The target is an anti-anti-sigma factor from Gammaproteobacteria, possibly a single domain of it.

Target sequence: MRPGQILVADHAGVYVIKMVGDVRLTLCISFDQFIDTMFSRDDFCDVMFDLSEAEAIDSTTLGLMAKIALQGREEKGITPVIFSNNDSINRLLQTMGFQEIFTIVSDLEAPVQPEQPLAMDATEEQQVKEKVIEAHKILMGLNQDNRETFRNLVKMLEER

Starting antibody Fv, with heavy chain (HC) and light chain (LC) each numbered sequentially: VH: QVQLKESGPGLVAPSQSLSITCTVSGFSSSLYFDNWIRQPPGKGLEWLGMIGLWGNLFYNSALKSRLSITKDNSKSQVFLKMNSLQTDDTARYYCARVPFPSVTPLVMDYWGQGTLVTVSA VL: DIQMTQTTSSLSASLGDRVTISCRASHDIEKDLNWYQQKPDGTLKLLIYYASKLYSGVPSRFSGSGSGTDYSLTISNLEQEDVATYFCQQSDDVPFTFGGGTKLEIK

All structures and binding effects here are predictions from modelled interfaces, and none has been measured.

The first step mutates HC leucine 53 to serine, which is predicted to reduce affinity for the target. Leu53, in CDR-H2, has no steady target contact, yet with serine the complex cannot be modelled reliably. Contacts do not explain this; perhaps the leucine supports its loop. The starting design remains the parent, the best design so far.

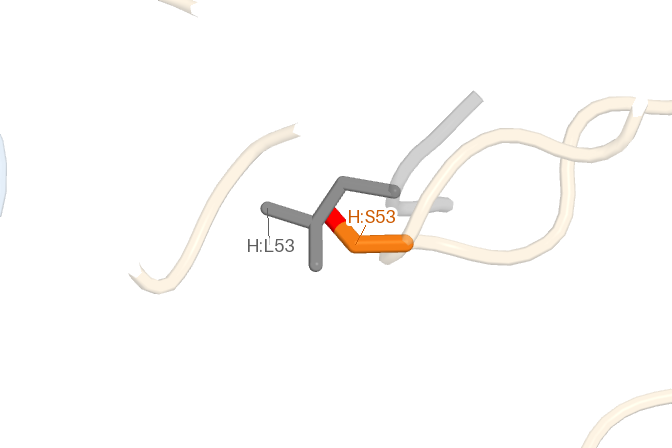
HC leucine 53 to serine, with the old side chain gray and the new one orange; target residues, blue in these close-ups, are too distant to appear. Here and below, any dashes link polar atoms that lie close in one sampled model; the text counts only contacts that most of the models share.

According to the prediction, a variant with HC serine 30 to tyrosine and HC proline 101 to alanine binds about as well as the parent. Position 30, in CDR-H1, exchanges packing against target Leu25 for packing against Arg24, while position 101, in CDR-H3, loses a glancing contact with target Ser59. Neither mutation is kept.

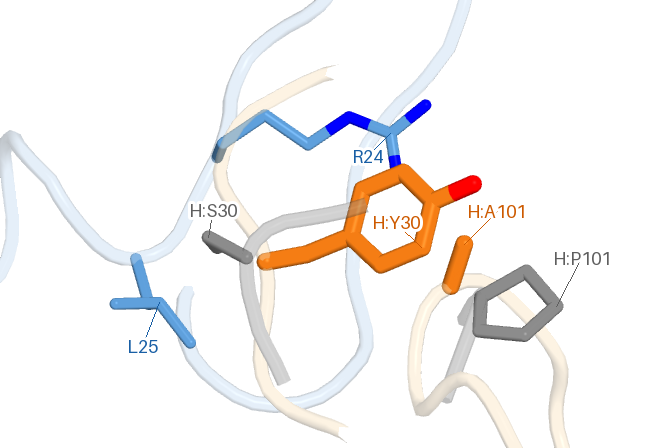
HC serine 30 to tyrosine and proline 101 to alanine, with target Arg24 and Leu25.

The predicted outcome of HC phenylalanine 100 to tyrosine with HC serine 102 to asparagine is no real change in binding. Tyr100 still rests on target Leu153 and also reaches His136. Ser102 hydrogen-bonds through its backbone to target Ser59, whereas Asn102 bonds to the backbone of Ile57 and packs against Leu92. Extra contacts need not mean a better design, and the parent stays.

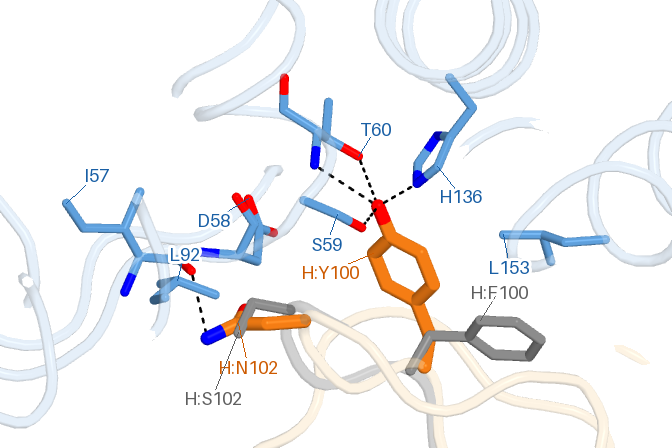
HC phenylalanine 100 to tyrosine and serine 102 to asparagine, with target residues including Ile57, Ser59, Leu92, His136 and Leu153.

For HC tryptophan 54 to phenylalanine with LC glutamate 30 to arginine, the computed binding outcome is a gain over the parent. Phe54 covers the same target patch as tryptophan: Glu125, Val128, Lys129, Val132 and Leu157. The smaller ring may fit these helical surfaces more comfortably. In CDR-L1, Arg30 still packs against target Arg151, but a salt bridge gives way to neighboring like charges, which would ordinarily be a cost. The contacts offer no clear explanation, and both mutations enter the new parent.

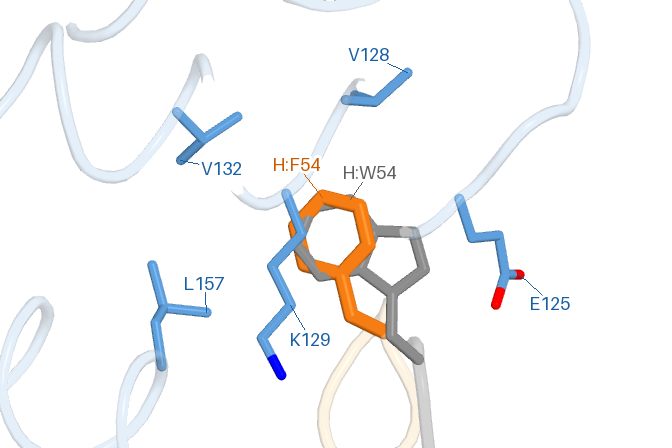
HC tryptophan 54 to phenylalanine, with target Glu125, Val128, Lys129, Val132 and Leu157.

Predicted binding after HC proline 105 to arginine: improved. The proline, in CDR-H3, makes no lasting contact. Arginine, long and rich in hydrogen-bond donors, bonds to the backbone of target Glu148 and lies against Thr149. That added reach plausibly accounts for the gain, and Arg105 is carried forward.

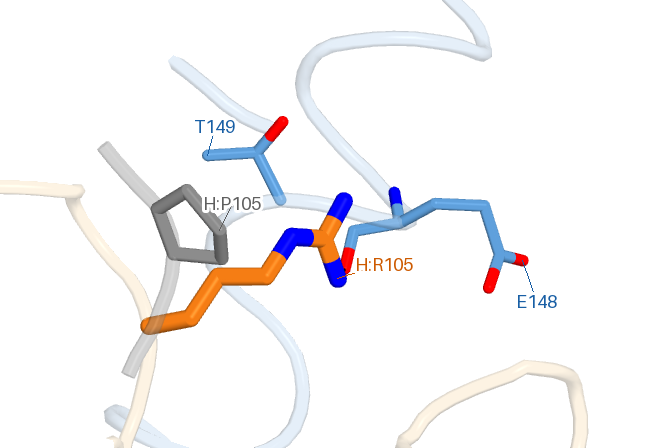
HC proline 105 to arginine, with target Glu148 and Thr149.

Mutating HC leucine 53 to asparagine and HC phenylalanine 54 to histidine is predicted to reduce affinity sharply. In the parent, Leu53 only grazes target Glu125, while Phe54 covers the patch around Val128, Val132 and Leu157. The variant has no dependable docking arrangement. Histidine may be too polar for that patch, but a polar residue at 53 has already hurt on its own, so either could be responsible. The pair is dropped.

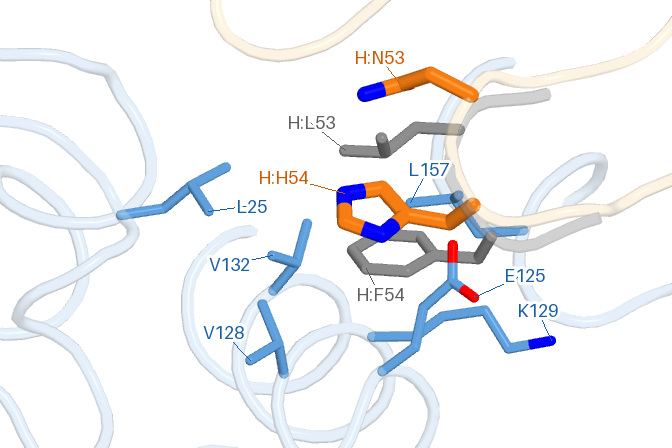
HC leucine 53 to asparagine and phenylalanine 54 to histidine, with target residues including Glu125, Val128, Val132 and Leu157.

According to the prediction, the HC phenylalanine 33 to arginine variant binds far worse than the parent. Phe33, in CDR-H1, sits against target Met156 and Leu157, and with arginine the model cannot place the antibody with confidence. Burying a charge against these nonpolar side chains is probably costly. Phe33 stays.

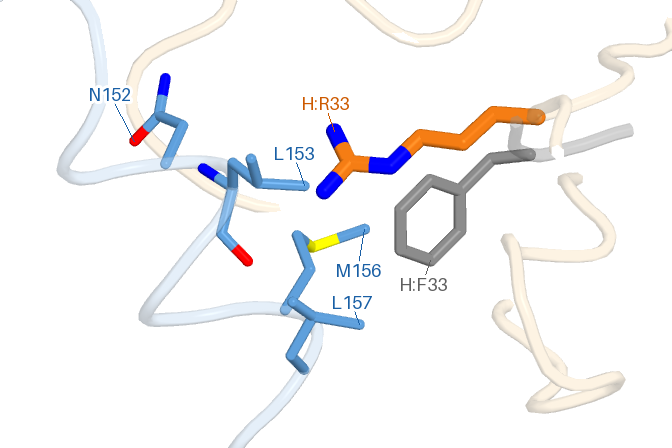
HC phenylalanine 33 to arginine, with target Asn152, Leu153, Met156 and Leu157.

The next step combines HC leucine 31 to tyrosine, HC phenylalanine 100 to leucine, LC aspartate 32 to arginine and LC tyrosine 50 to leucine, and its predicted outcome is a large loss of binding. In the parent, Leu31 contacts target Leu153 and Leu157, Phe100 contacts Leu153, Asp32 forms a salt bridge with Arg151, and Tyr50 brushes Glu148. No convincing complex emerges for the variant. Charge reversal beside Arg151 and disturbed packing around Leu153 are both plausible causes, and the set is discarded.

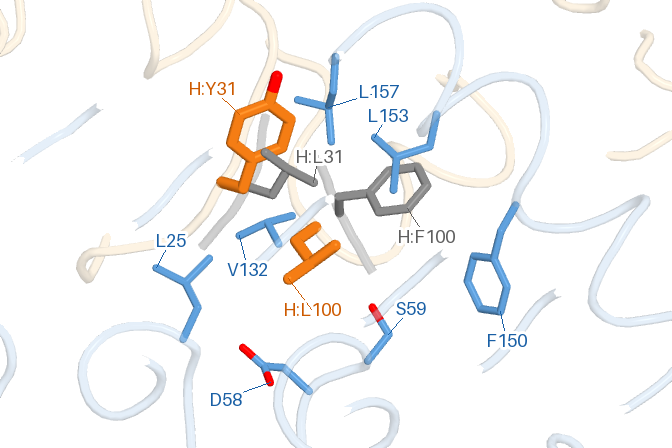
HC leucine 31 to tyrosine and phenylalanine 100 to leucine, with target residues including Phe150, Leu153 and Leu157.

For HC serine 102 to alanine with LC aspartate 92 to glutamate, the computed binding outcome is a wash. In this parent, neither residue at 102 holds a target contact. Glu92, in CDR-L3, preserves the salt bridge to target Arg151 and the backbone hydrogen bond to Asn152, suggesting that either acid serves. The parent is unchanged.

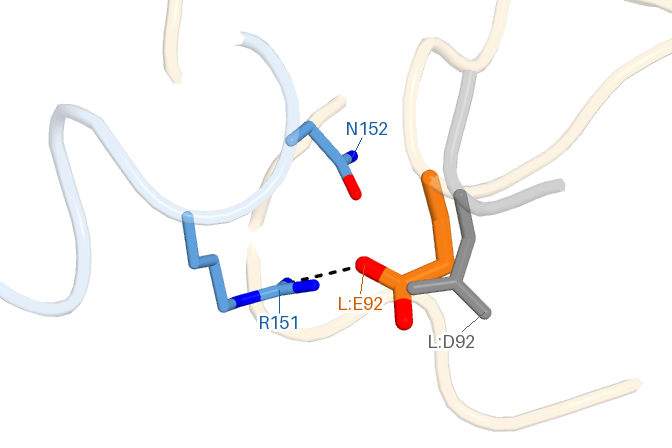
LC aspartate 92 to glutamate, with target Arg151 and Asn152.

Predicted binding after HC phenylalanine 54 to glutamine and HC proline 101 to threonine: greatly reduced. The parent has Phe54 on its largely nonpolar patch and Pro101 against target Asp58, while the variant's placement is uncertain. Since alanine at 101 appeared tolerable, suspicion falls on the polar glutamine, though this step does not isolate it. Neither is retained.

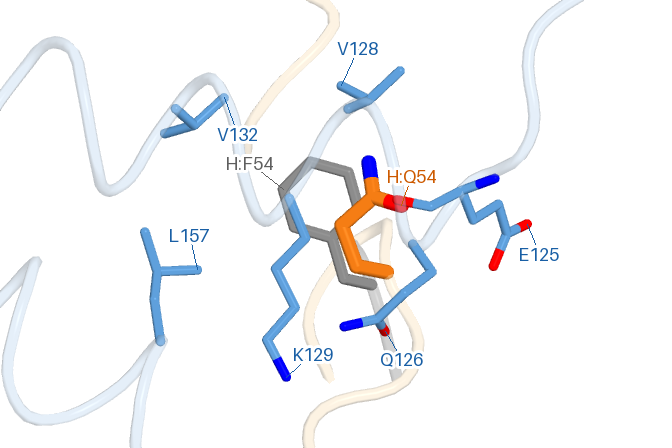
HC phenylalanine 54 to glutamine, with target residues including Val128, Lys129, Val132 and Leu157.

Mutating HC leucine 31 to phenylalanine and LC serine 91 to histidine is predicted to weaken binding greatly. Phe31 keeps target Leu153 and Leu157 and adds Leu25, and His91 keeps the backbone hydrogen bond to Asn152. Elsewhere, however, LC Val94 loses target Met156. The bulkier residues may shift the interface, though the contacts say little about so large a drop. The parent stands.

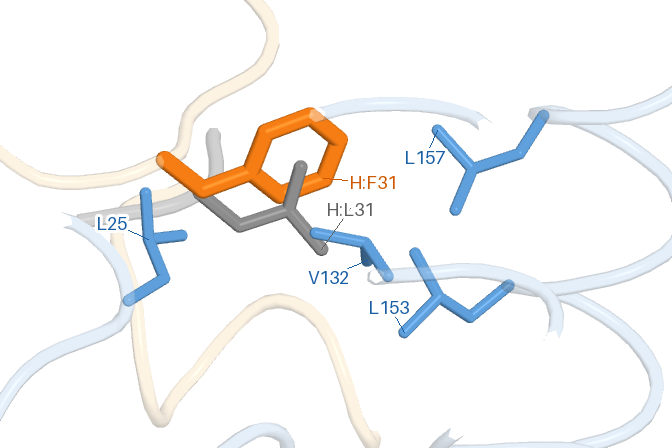
HC leucine 31 to phenylalanine, with target Leu25, Val132, Leu153 and Leu157.

According to the prediction, a variant with HC serine 28 to threonine, serine 30 to methionine, leucine 31 to methionine and leucine 106 to lysine binds much worse than the parent. Where the serines made only light contact, Thr28 hydrogen-bonds to target Arg24 and Met30 packs against Arg24, Leu25 and Thr26. Met31 retains Leu153 and Leu157. But Lys106 gives up leucine's packing on target Asn152, and the HC Arg105 bond to Glu148, the LC Asp92 bond to Asn152 and the LC Val94 contact with Met156 all disappear. Gains on the target loop apparently cannot offset losses along its helix, and nothing is kept.

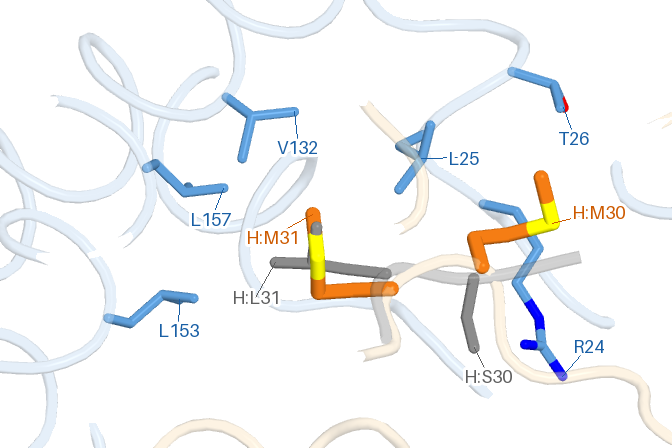
HC serine 30 to methionine and leucine 31 to methionine, with target residues including Arg24, Leu25, Thr26, Leu153 and Leu157.

The predicted outcome of HC leucine 31 to isoleucine, HC proline 101 to tyrosine, LC aspartate 92 to glutamate and LC phenylalanine 96 to tryptophan is a gain in binding. Ile31 keeps target Leu153 and trades Leu157 for Val132. Tyr101 skims Arg24, Asp58 and Ser59, where proline packed against Asp58. Glu92 keeps the Arg151 salt bridge without the backbone bond to Asn152, and Trp96 stays on Met156. Elsewhere, HC Phe33 gains target Leu153, HC Asn56 packs against Leu157 and HC Lys71 pairs with Glu125, while LC Val94 loses Met156. Better overall packing may explain the result, and all the mutations pass together to the new parent.

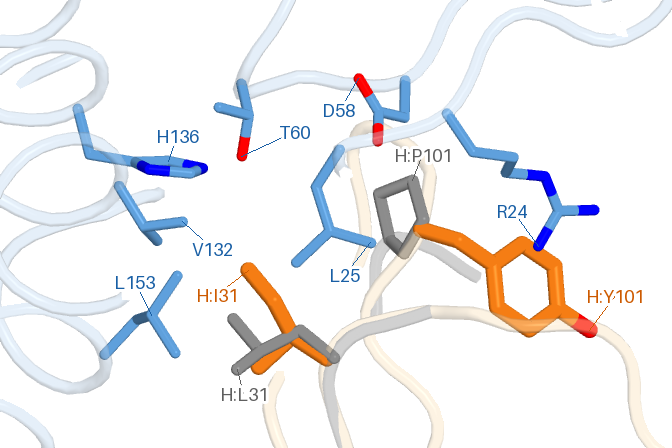
HC leucine 31 to isoleucine and proline 101 to tyrosine, with target residues including Arg24, Asp58, Val132 and Leu153.

For HC proline 99 to asparagine with HC serine 102 to alanine, the computed binding outcome is a gain. Neither position holds a target contact before or after. Neighboring Tyr101, however, now hydrogen-bonds to target Asp22 and packs against Asp58, while HC Lys71 loses its salt bridge to Glu125. The effect is probably indirect, through the shape of CDR-H3, and both mutations are kept.

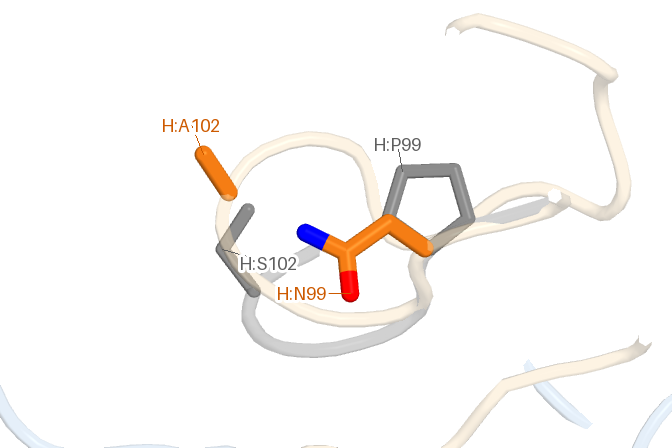
HC proline 99 to asparagine and serine 102 to alanine, with no target residue near enough to be drawn.

This variant is the best overall, with a confidently modelled interface and far better predicted binding than the start. It carries HC Ile31, Phe54, Asn99, Tyr101, Ala102 and Arg105, and LC Arg30, Glu92 and Trp96.

Final sequence: VH: QVQLKESGPGLVAPSQSLSITCTVSGFSSSIYFDNWIRQPPGKGLEWLGMIGLFGNLFYNSALKSRLSITKDNSKSQVFLKMNSLQTDDTARYYCARVNFYAVTRLVMDYWGQGTLVTVSA VL: DIQMTQTTSSLSASLGDRVTISCRASHDIRKDLNWYQQKPDGTLKLLIYYASKLYSGVPSRFSGSGSGTDYSLTISNLEQEDVATYFCQQSEDVPWTFGGGTKLEIK

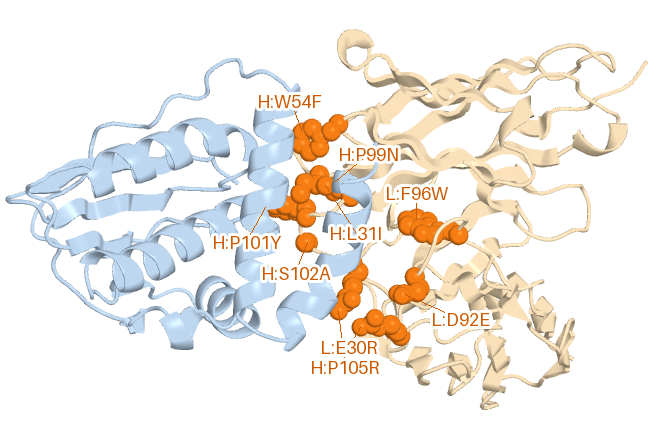
The final complex, with the target pale blue, the antibody pale orange and side chains that differ from the start as orange spheres.

The predictions favor nonpolar cover for the target's helical surface around Val128, Val132, Leu153, Met156 and Leu157. Aromatic rings at HC 33, 54, 58 and 100 and LC 96 supply it, with branched aliphatic residues at HC 31 and 106. Polar partners complete the interface: acids at LC 32 and 92 for target Arg151, an acid at LC 93 for Lys155, and HC Asn56 for the backbone around Leu157. Target Glu148 takes a backbone hydrogen bond from HC Arg105 and, in the final model, a salt bridge from LC Arg30, while HC Tyr101 reaches Asp22 and Asp58.

The predictions argue against arginine at HC 33 and against a polar replacement for HC Leu53, despite its scant contact. Less certainly, because these came in combinations, they disfavor polar residues at HC 54, aromatic rings at HC 31, histidine at LC 91 and positive charge at HC 106 or LC 32.